Target, a PF08974 domain protein from Propionibacterium acidifaciens: MLISCFVAPDDEQAAQVIDWPSGPVEPAGDAEGQDAFPVVDTKIEPVVTLTKLAEILSGIPYDELAADKRISTLLAQKDEYEVLVLTVSDSVKAALAGASDEDLVRAAGPWSQIEEFHGLIDPDDLLEVMRELGLLARQAVDSGHSMYVWWCA

Starting binder, a 68-residue miniprotein: MKELEKVLKEKKEIFLKDKEKFERMKKEVKESDDPEEAYRRLQILLLKYNRSRANYDFWYSLYQKRKQ

Folding the sequences together gives this model.
């Protein structure tokens, strides 16, 4: 299973990624020749687990963050739901973008202790992906773009 | 390693359960008298299935890496 968090200007352009065999890193078909979207690849589940990181970073309660309709809105699907494009909410994007490196370092311990990680994941390994996601979210905010997820089974 | 195997087994059970529910709902959508409601229910099950599949894949990959 492949999971790519990426940045695109709007929902229409993000949804076009459904037709790209390699996902957001390599535009294809009618989009061939355009620049790739910024991407972070991960094995970490990007809806519930990422929202818990956003809670730690922002102090906004999980239930409030998860109530946003854009937390995981399905924009496109292909091959009987084997390939998906989903939204990331603006509040989750903002929490990641607003975090300094010092904030990420402080959050790695608490994030490693969420029940999803079962106490088995090293916070230093998490900090690496947190920095990549923070940079990606800052790119989105700085350009006025949005964050999305591409899932491929 | 015993803790990791326990987590992997748990995630596999959740994944297979969610897969069965999602596949059953796909069939029910095709037969539904209320396709808007059926599609809404399908999307809820899709998100659950997708999450449990991602979680299973994460722990499977970690288990394979540490087994080496």
């Amino acid at each position: 299973m492949l999971i790519s968090c990426f940045v695109a200007p709007d929902d229409e352009q993000a949804a076009q990624v459904i037709d790209w065999p390699s996902g957001p890193v390599e535009p294809a078909g009618d989009a061939e020749g355009q620049d790739a979207f910024p991407v972070v690849d991960t094995k970490i589940e990007p809806v519930v687990t990422l929202t818990k990181l956003a809670e730690i970073l922002s102090g906004i309660p999980y239930d409030e963050l998860a109530a946003d309709k854009r937390i995981s809105t399905l924009l496109a699907q292909k091959d009987e739901y084997e390939v998906l494009v989903l939204t990331v909410s603006d509040s989750v994007k903002a929490a990641l973008a607003g975090a300094s490196d010092e904030d990420l370092v402080r959050a790695a311990g608490p994030w490693s202790q969420i029940e999803e990680f079962h106490g088995l994941i090293d916070p230093d390994d998490l900090l690496e992906v947190m920095r990549e996601l923070g940079l990606l979210a800052r790119q989105a905010v700085d350009s006025g773009h949005s964050m999305y997820v591409w899932w491929c089974a | 390693m015993k803790e990791l195997e326990k987590v992997l087994k748990e995630k596999k059970e959740i994944f297979l359960k969610d897969k069965e529910k999602f596949e059953r709902m796909k069939k029910e959508v095709k037969e539904s008298d209320d396709p808007e409601e059926a599609y809404r229910r399908l999307q809820i099950l899709l998100l659950k299935y997708n999450r449990s599949r991602a979680n299973y894949d994460f722990w499977y990959s970690l288990y394979q890496k540490r087994k080496q």

The site on the target includes an acidic loop stretch around E80, Y81 and E82, strand residues such as L84 and W151, the N-terminal M1, the segment from K43 to T49, and a helix end and loop running from E116 to I121. The binder meets it with two helices. All structures and binding outcomes here come from computation, and none has been measured. Each candidate is compared with the working design, the best so far, which at first is the starting binder. Replacements are always in the binder.

Is K26V predicted to bind worse than the working design? Yes, far worse. K26, in the first helix, forms a salt bridge with the target's E80 and lies against its Y81. Valine has neither the charge nor the reach, which may explain the loss, though the candidate yields no reliable model of the complex.

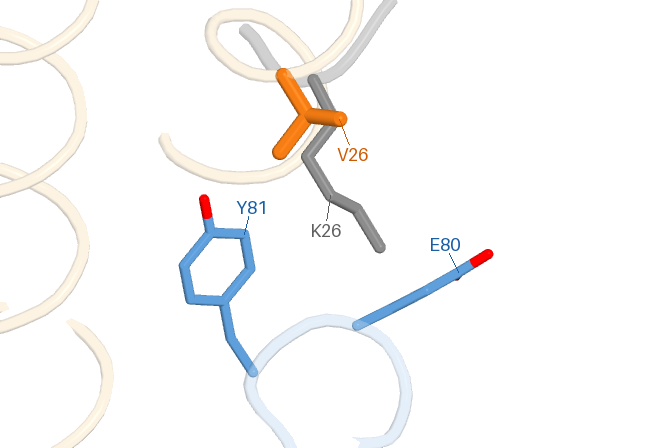
K26V near the target's E80 and Y81, with the old side chain in gray, the new one in orange and target residues in blue. Only one of the repeated predictions is pictured each time, with dashes for its possible hydrogen bonds; a bond that most other predictions lack is treated as absent in the text.

Would F22I be expected to help or hurt the interaction? Hurt, badly. F22, a turn earlier in the same helix, also rests on the target's Y81. Its replacement leaves the binder's placement uncertain. Isoleucine is just as hydrophobic, so the size or flat shape of the ring probably matters.

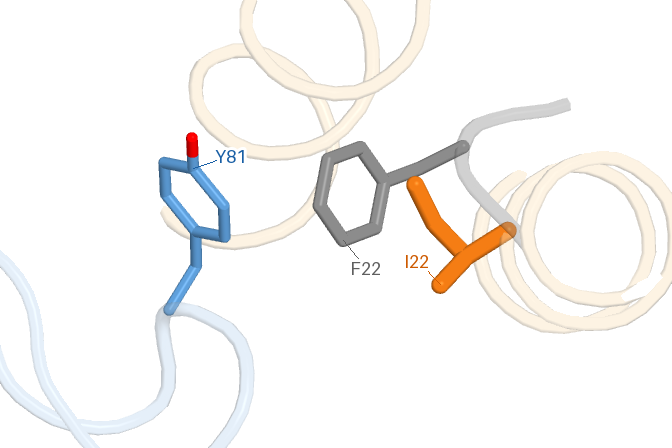
F22I beside the target's Y81.

Up, down or flat: predicted binding after L4W/L46E? Sharply down. L4, in the first helix, only grazes the target's L120, while L46, in the second, sits against its Y81 and L84. No dependable binding arrangement emerges. Putting a charge on that hydrophobic patch is the likelier cause, but the bulky tryptophan cannot be ruled out.

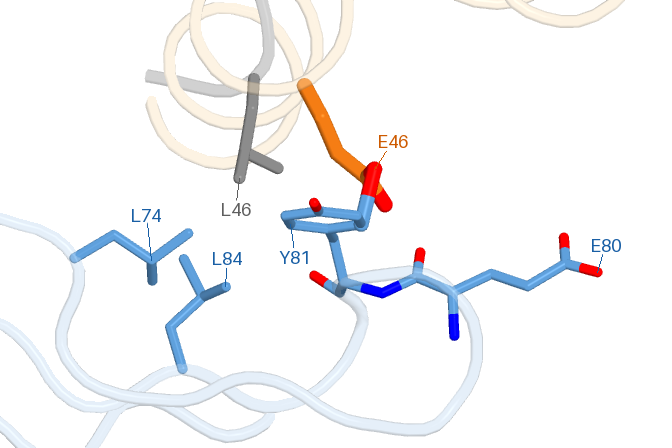
L46E among the target's L74, E80, Y81 and L84.

Does F58Q bind worse in the model? Yes, by a wide margin. F58, late in the second helix, covers the target's K43, I44 and I121. With glutamine there, the complex cannot be modelled with confidence. A polar amide is presumably a poor substitute for a ring lying on these aliphatic side chains.

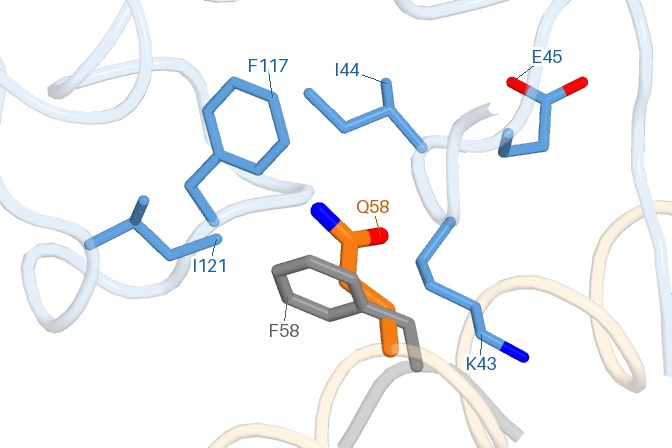
F58Q with the target's K43, I44, F117 and I121.

Would L4Y/A54V help or hurt predicted binding? Hurt. Y4 gains packing on the target's L120 and a hydrogen bond to its backbone. In the second helix, V54 keeps the alanine's contacts with the target's E45 and W151 but trades M1 for I3. These contacts do not explain the decline. Branched valine may crowd a tight spot, although it is not tested alone.

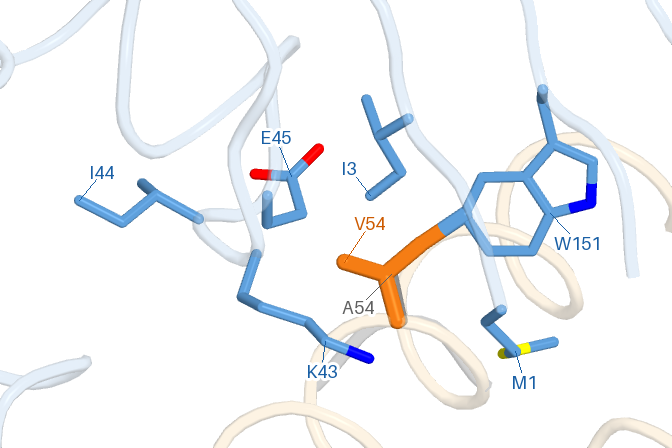
A54V among the target's M1, I3, E45 and W151.

Is computed binding up, down or flat after N50D/R51M? Far down. In the middle of the second helix, N50 rests on the target's W151, and R51 touches its V48 and forms salt bridges with its E45 and E116. The candidate has no trustworthy placement. Adding a negative charge while removing a positive one plausibly suits this acidic surface poorly, but the two effects cannot be separated here.

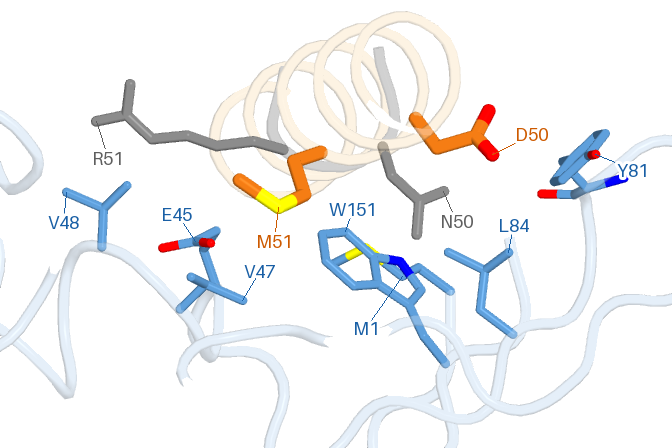
N50D/R51M near the target's E45, V48, L84 and W151.

Is R51L predicted to be the weaker binder? Yes, much weaker. Leucine touches the target's E45 and V47, but the salt bridges and the V48 contact disappear. The binder's E3 also leaves the target's L120, and its L46 leaves L84. The lost charge may contribute, or the shorter, branched side chain may simply fit badly.

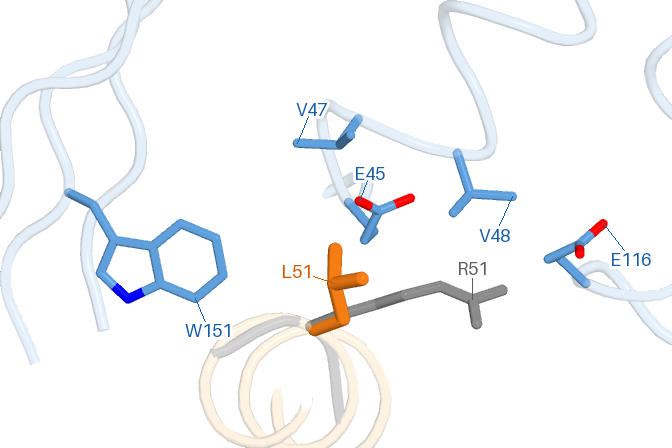
R51L near the target's E45, V47, V48 and E116.

Would E3K/R53H help or hurt the modelled interaction? Help. K3, at the start of the first helix, keeps the glutamate's contact with the target's L120 and adds a hydrogen bond to the H118 backbone, while the binder's L4 settles onto L120. H53, in the second helix, gives up the arginine's salt bridge to the target's E82 but retains M1 and reaches A153. The gain could come from a charge better suited to an acidic target, from the histidine's packing, or from both. This candidate becomes the working design.

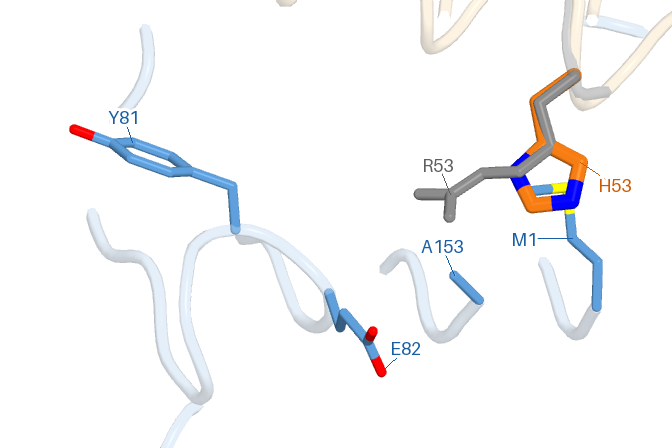
R53H with the target's M1, E82 and A153.

Up, down or flat: expected binding after N50V? Up. Valine rests on the target's W151 as asparagine did, and a nonpolar side chain probably suits that ring better. The surroundings adjust too: the binder's Y49 reaches W151 as its A54 leaves it, L47 meets the target's S72, and K26 hydrogen-bonds to the target's E80 backbone. N50V is carried forward.

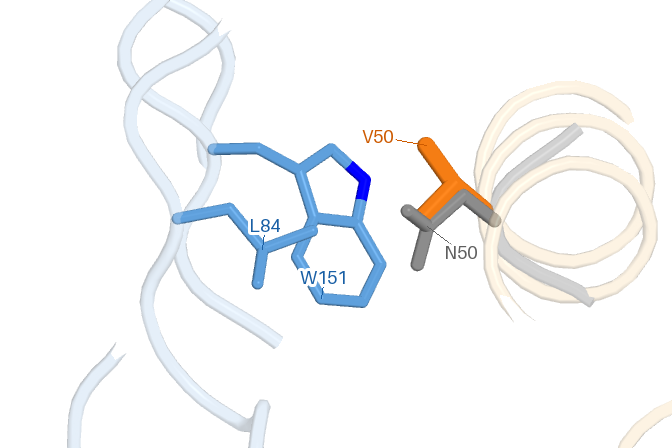
N50V beside the target's L84 and W151.

Is L4P/Y39W predicted to bind worse than the working design? Yes, worse. Both positions go from glancing contact to real packing, P4 on the target's L120 and W39, in the second helix, on its Y81. The binder's M1 also reaches the target's G119 and L120, but K3 loses both its hydrogen bond and its packing. Proline may be disturbing the start of the helix, though the tryptophan could share responsibility.

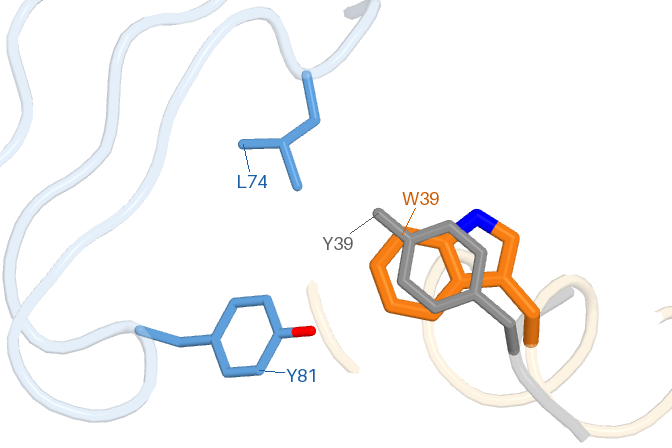
Y39W beside the target's L74 and Y81.

Would R51M on its own help or hurt predicted binding? Neither, really. In the current model, R51 lies against the target's E45 and V48 without a salt bridge. Methionine preserves that packing and adds the target's V47, which the binder's L47 now touches too. A long, flexible side chain therefore seems sufficient here. It does better than leucine did, although the background has changed since then. The working design keeps arginine.

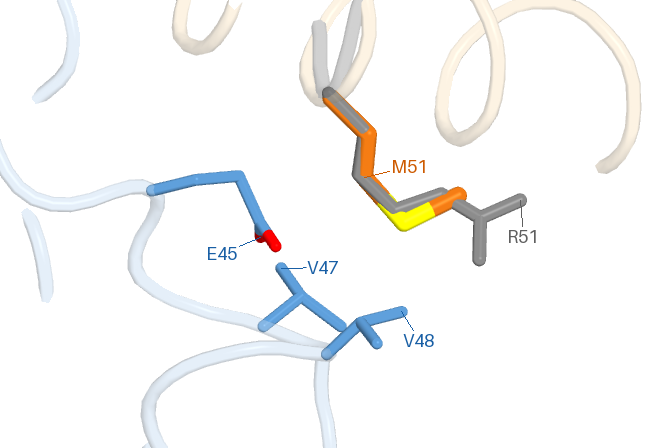
R51M with the target's E45, V47 and V48.

Does modelled binding go up, down or stay flat with V7L/L46Q? Steeply down. L7, in the first helix, still touches the target's H118, and Q46 still touches its Y81 and L84. However, the binder's K26 loses its hold on the target's E80 and Y81, K3 loses its hydrogen bond, and E23 approaches the like-charged E80. New contacts between the binder's Y49 and the target's E82 evidently do not compensate. As with L46E, a polar group on a hydrophobic patch is the natural suspect, but again it is not the only change.

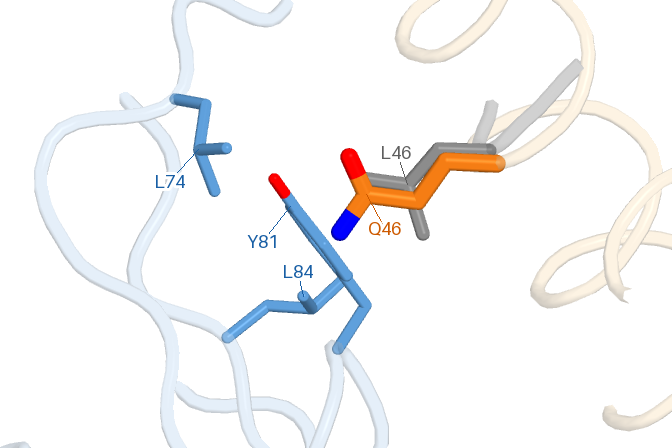
L46Q among the target's L74, Y81 and L84.

Is A54S worse at binding in the prediction? No, it is better. Serine keeps the alanine's contact with the target's E45, lets go of its M1 and forms a hydrogen bond with its W151. The hydroxyl probably pays off by supplying a polar partner while taking up little room. The gain comes even though the binder's K3 loses its backbone hydrogen bond. A54S joins the working design.

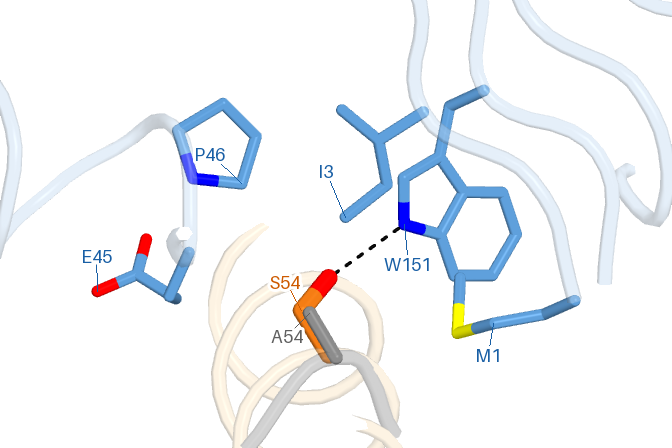
A54S among the target's M1, E45 and W151.

Would K3R be expected to help or hurt? Neither, to any clear degree. Arginine packs on the target's L120 as lysine does and restores the hydrogen bond to the H118 backbone. That bond may be worth little at an exposed helix end, where water competes for it. Lysine stays.

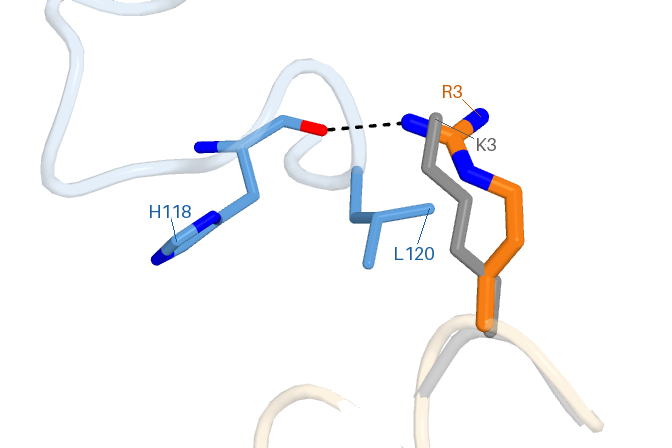
K3R beside the target's H118 and L120.

Up, down or flat: computed binding after K26L/V50T? Down. L26 touches the target's E80 and Y81 but cannot make the lysine's hydrogen bond to the E80 backbone. T50 contacts the target's L84 and W151, bringing a hydroxyl into hydrophobic surroundings. The binder's L46 and L47 slip off the target's L74 and S72. Either replacement could account for the decline, which outweighs any benefit from renewed contacts at the binder's K3 and L4 or from its E23 moving away from the target's E82.

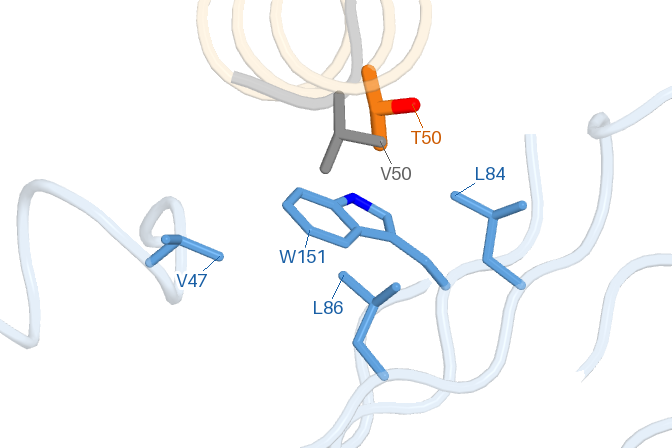
V50T among the target's V47, L84, L86 and W151.

Is Y39G predicted to bind worse? No, the two are comparable. Y39 only brushes the target's L74 and Y81, and glycine makes no lasting contact. Since the whole ring can go with little effect, the position appears peripheral. The working design is unchanged.

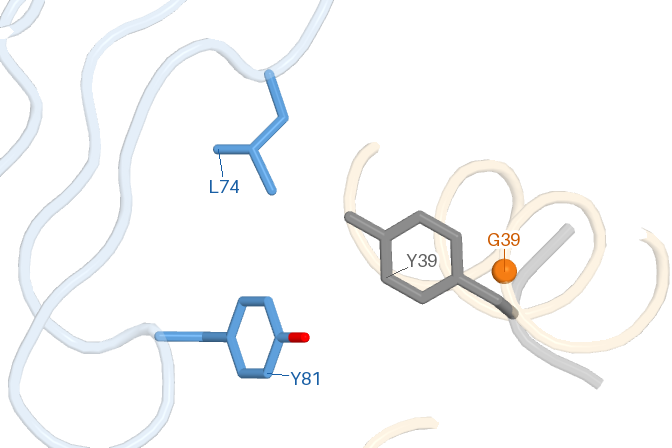
Y39G near the target's L74 and Y81.

Would D57Y help or hurt the modelled interaction? Neither, really. D57, in the second helix, touches the target's M1 and forms a salt bridge with its K43. Tyrosine keeps only the M1 contact, while the binder's S61 moves against K43. The salt bridge may contribute little, or the new packing may offset its loss. Aspartate is retained.

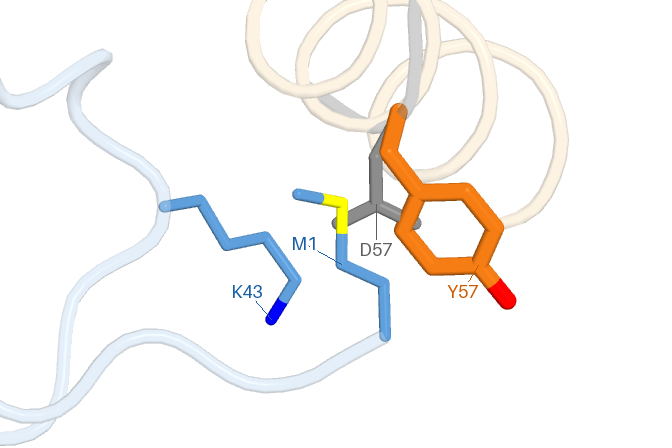
D57Y with the target's M1 and K43.

Is predicted binding up, down or flat after W59Y? Flat. W59 spreads across the target's F117, H118, L120 and I121. Tyrosine retains only the H118 packing but hydrogen-bonds to the backbone of the target's E116 and F117. The binder's K3 gains contacts with H118, and its L4 with L120. These gains seem to balance the lost hydrophobic surface, and tryptophan stays.

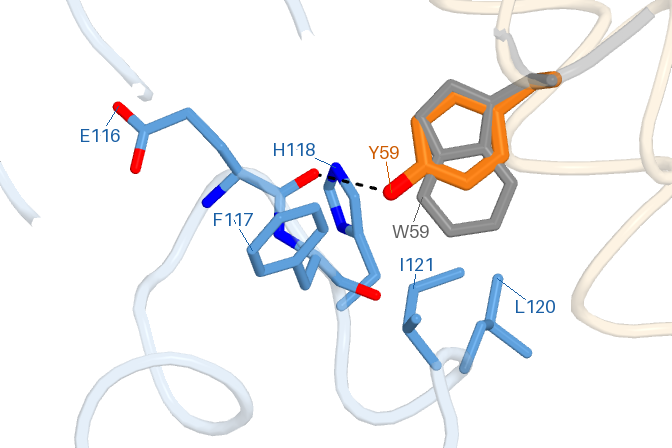
W59Y with the target's E116, F117, H118, L120 and I121.

Does K30R bind worse in the model? No, about the same. K30, in the first helix, is only just within reach of the target's E80, and arginine forms no persistent contact. A swap that preserves charge at the rim would be expected to matter little, and it is not adopted.

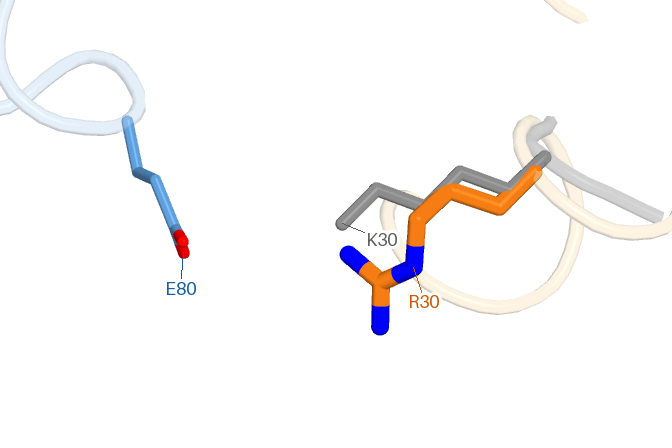
K30R near the target's E80.

The best design overall carries E3K/N50V/R53H/A54S: MKKLEKVLKEKKEIFLKDKEKFERMKKEVKESDDPEEAYRRLQILLLKYVRSHSNYDFWYSLYQKRKQ

It is predicted to bind far better than the starting binder, and its interface is modelled with confidence.

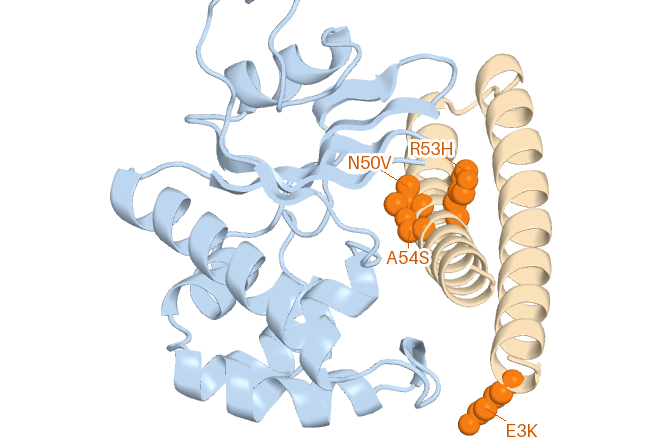
The final complex, with the target in pale blue, the binder in pale orange and the side chains that differ from the start as orange spheres.

The predictions favor a binder that surrounds the target's Y81, with an aromatic ring at position 22, a lysine at 26 that can reach E80 and, on evidence from paired replacements, a hydrophobic leucine at 46. Facing the target's W151, they favor nonpolar valine at 50 and a small hydrogen-bonding serine at 54. Phenylalanine at 58 is preferred for covering the target's K43 and I121, and either tryptophan or tyrosine at 59 serves the region around its H118. Position 51 does best with a long, flexible side chain, arginine or methionine, against the target's E45 and V48. Lysine at 3 and histidine at 53 are favored as a pair, and arginine does equally well at 3. Positions 30, 39 and 57 tolerate the changes tried.

The models argue against isoleucine at 22, valine at 26, leucine at 51 and glutamine at 58. Less certainly, because these come with other changes, they discourage polar or acidic groups at 46 and 50, leucine at 26, valine at 54, and proline or large aromatic rings at 4.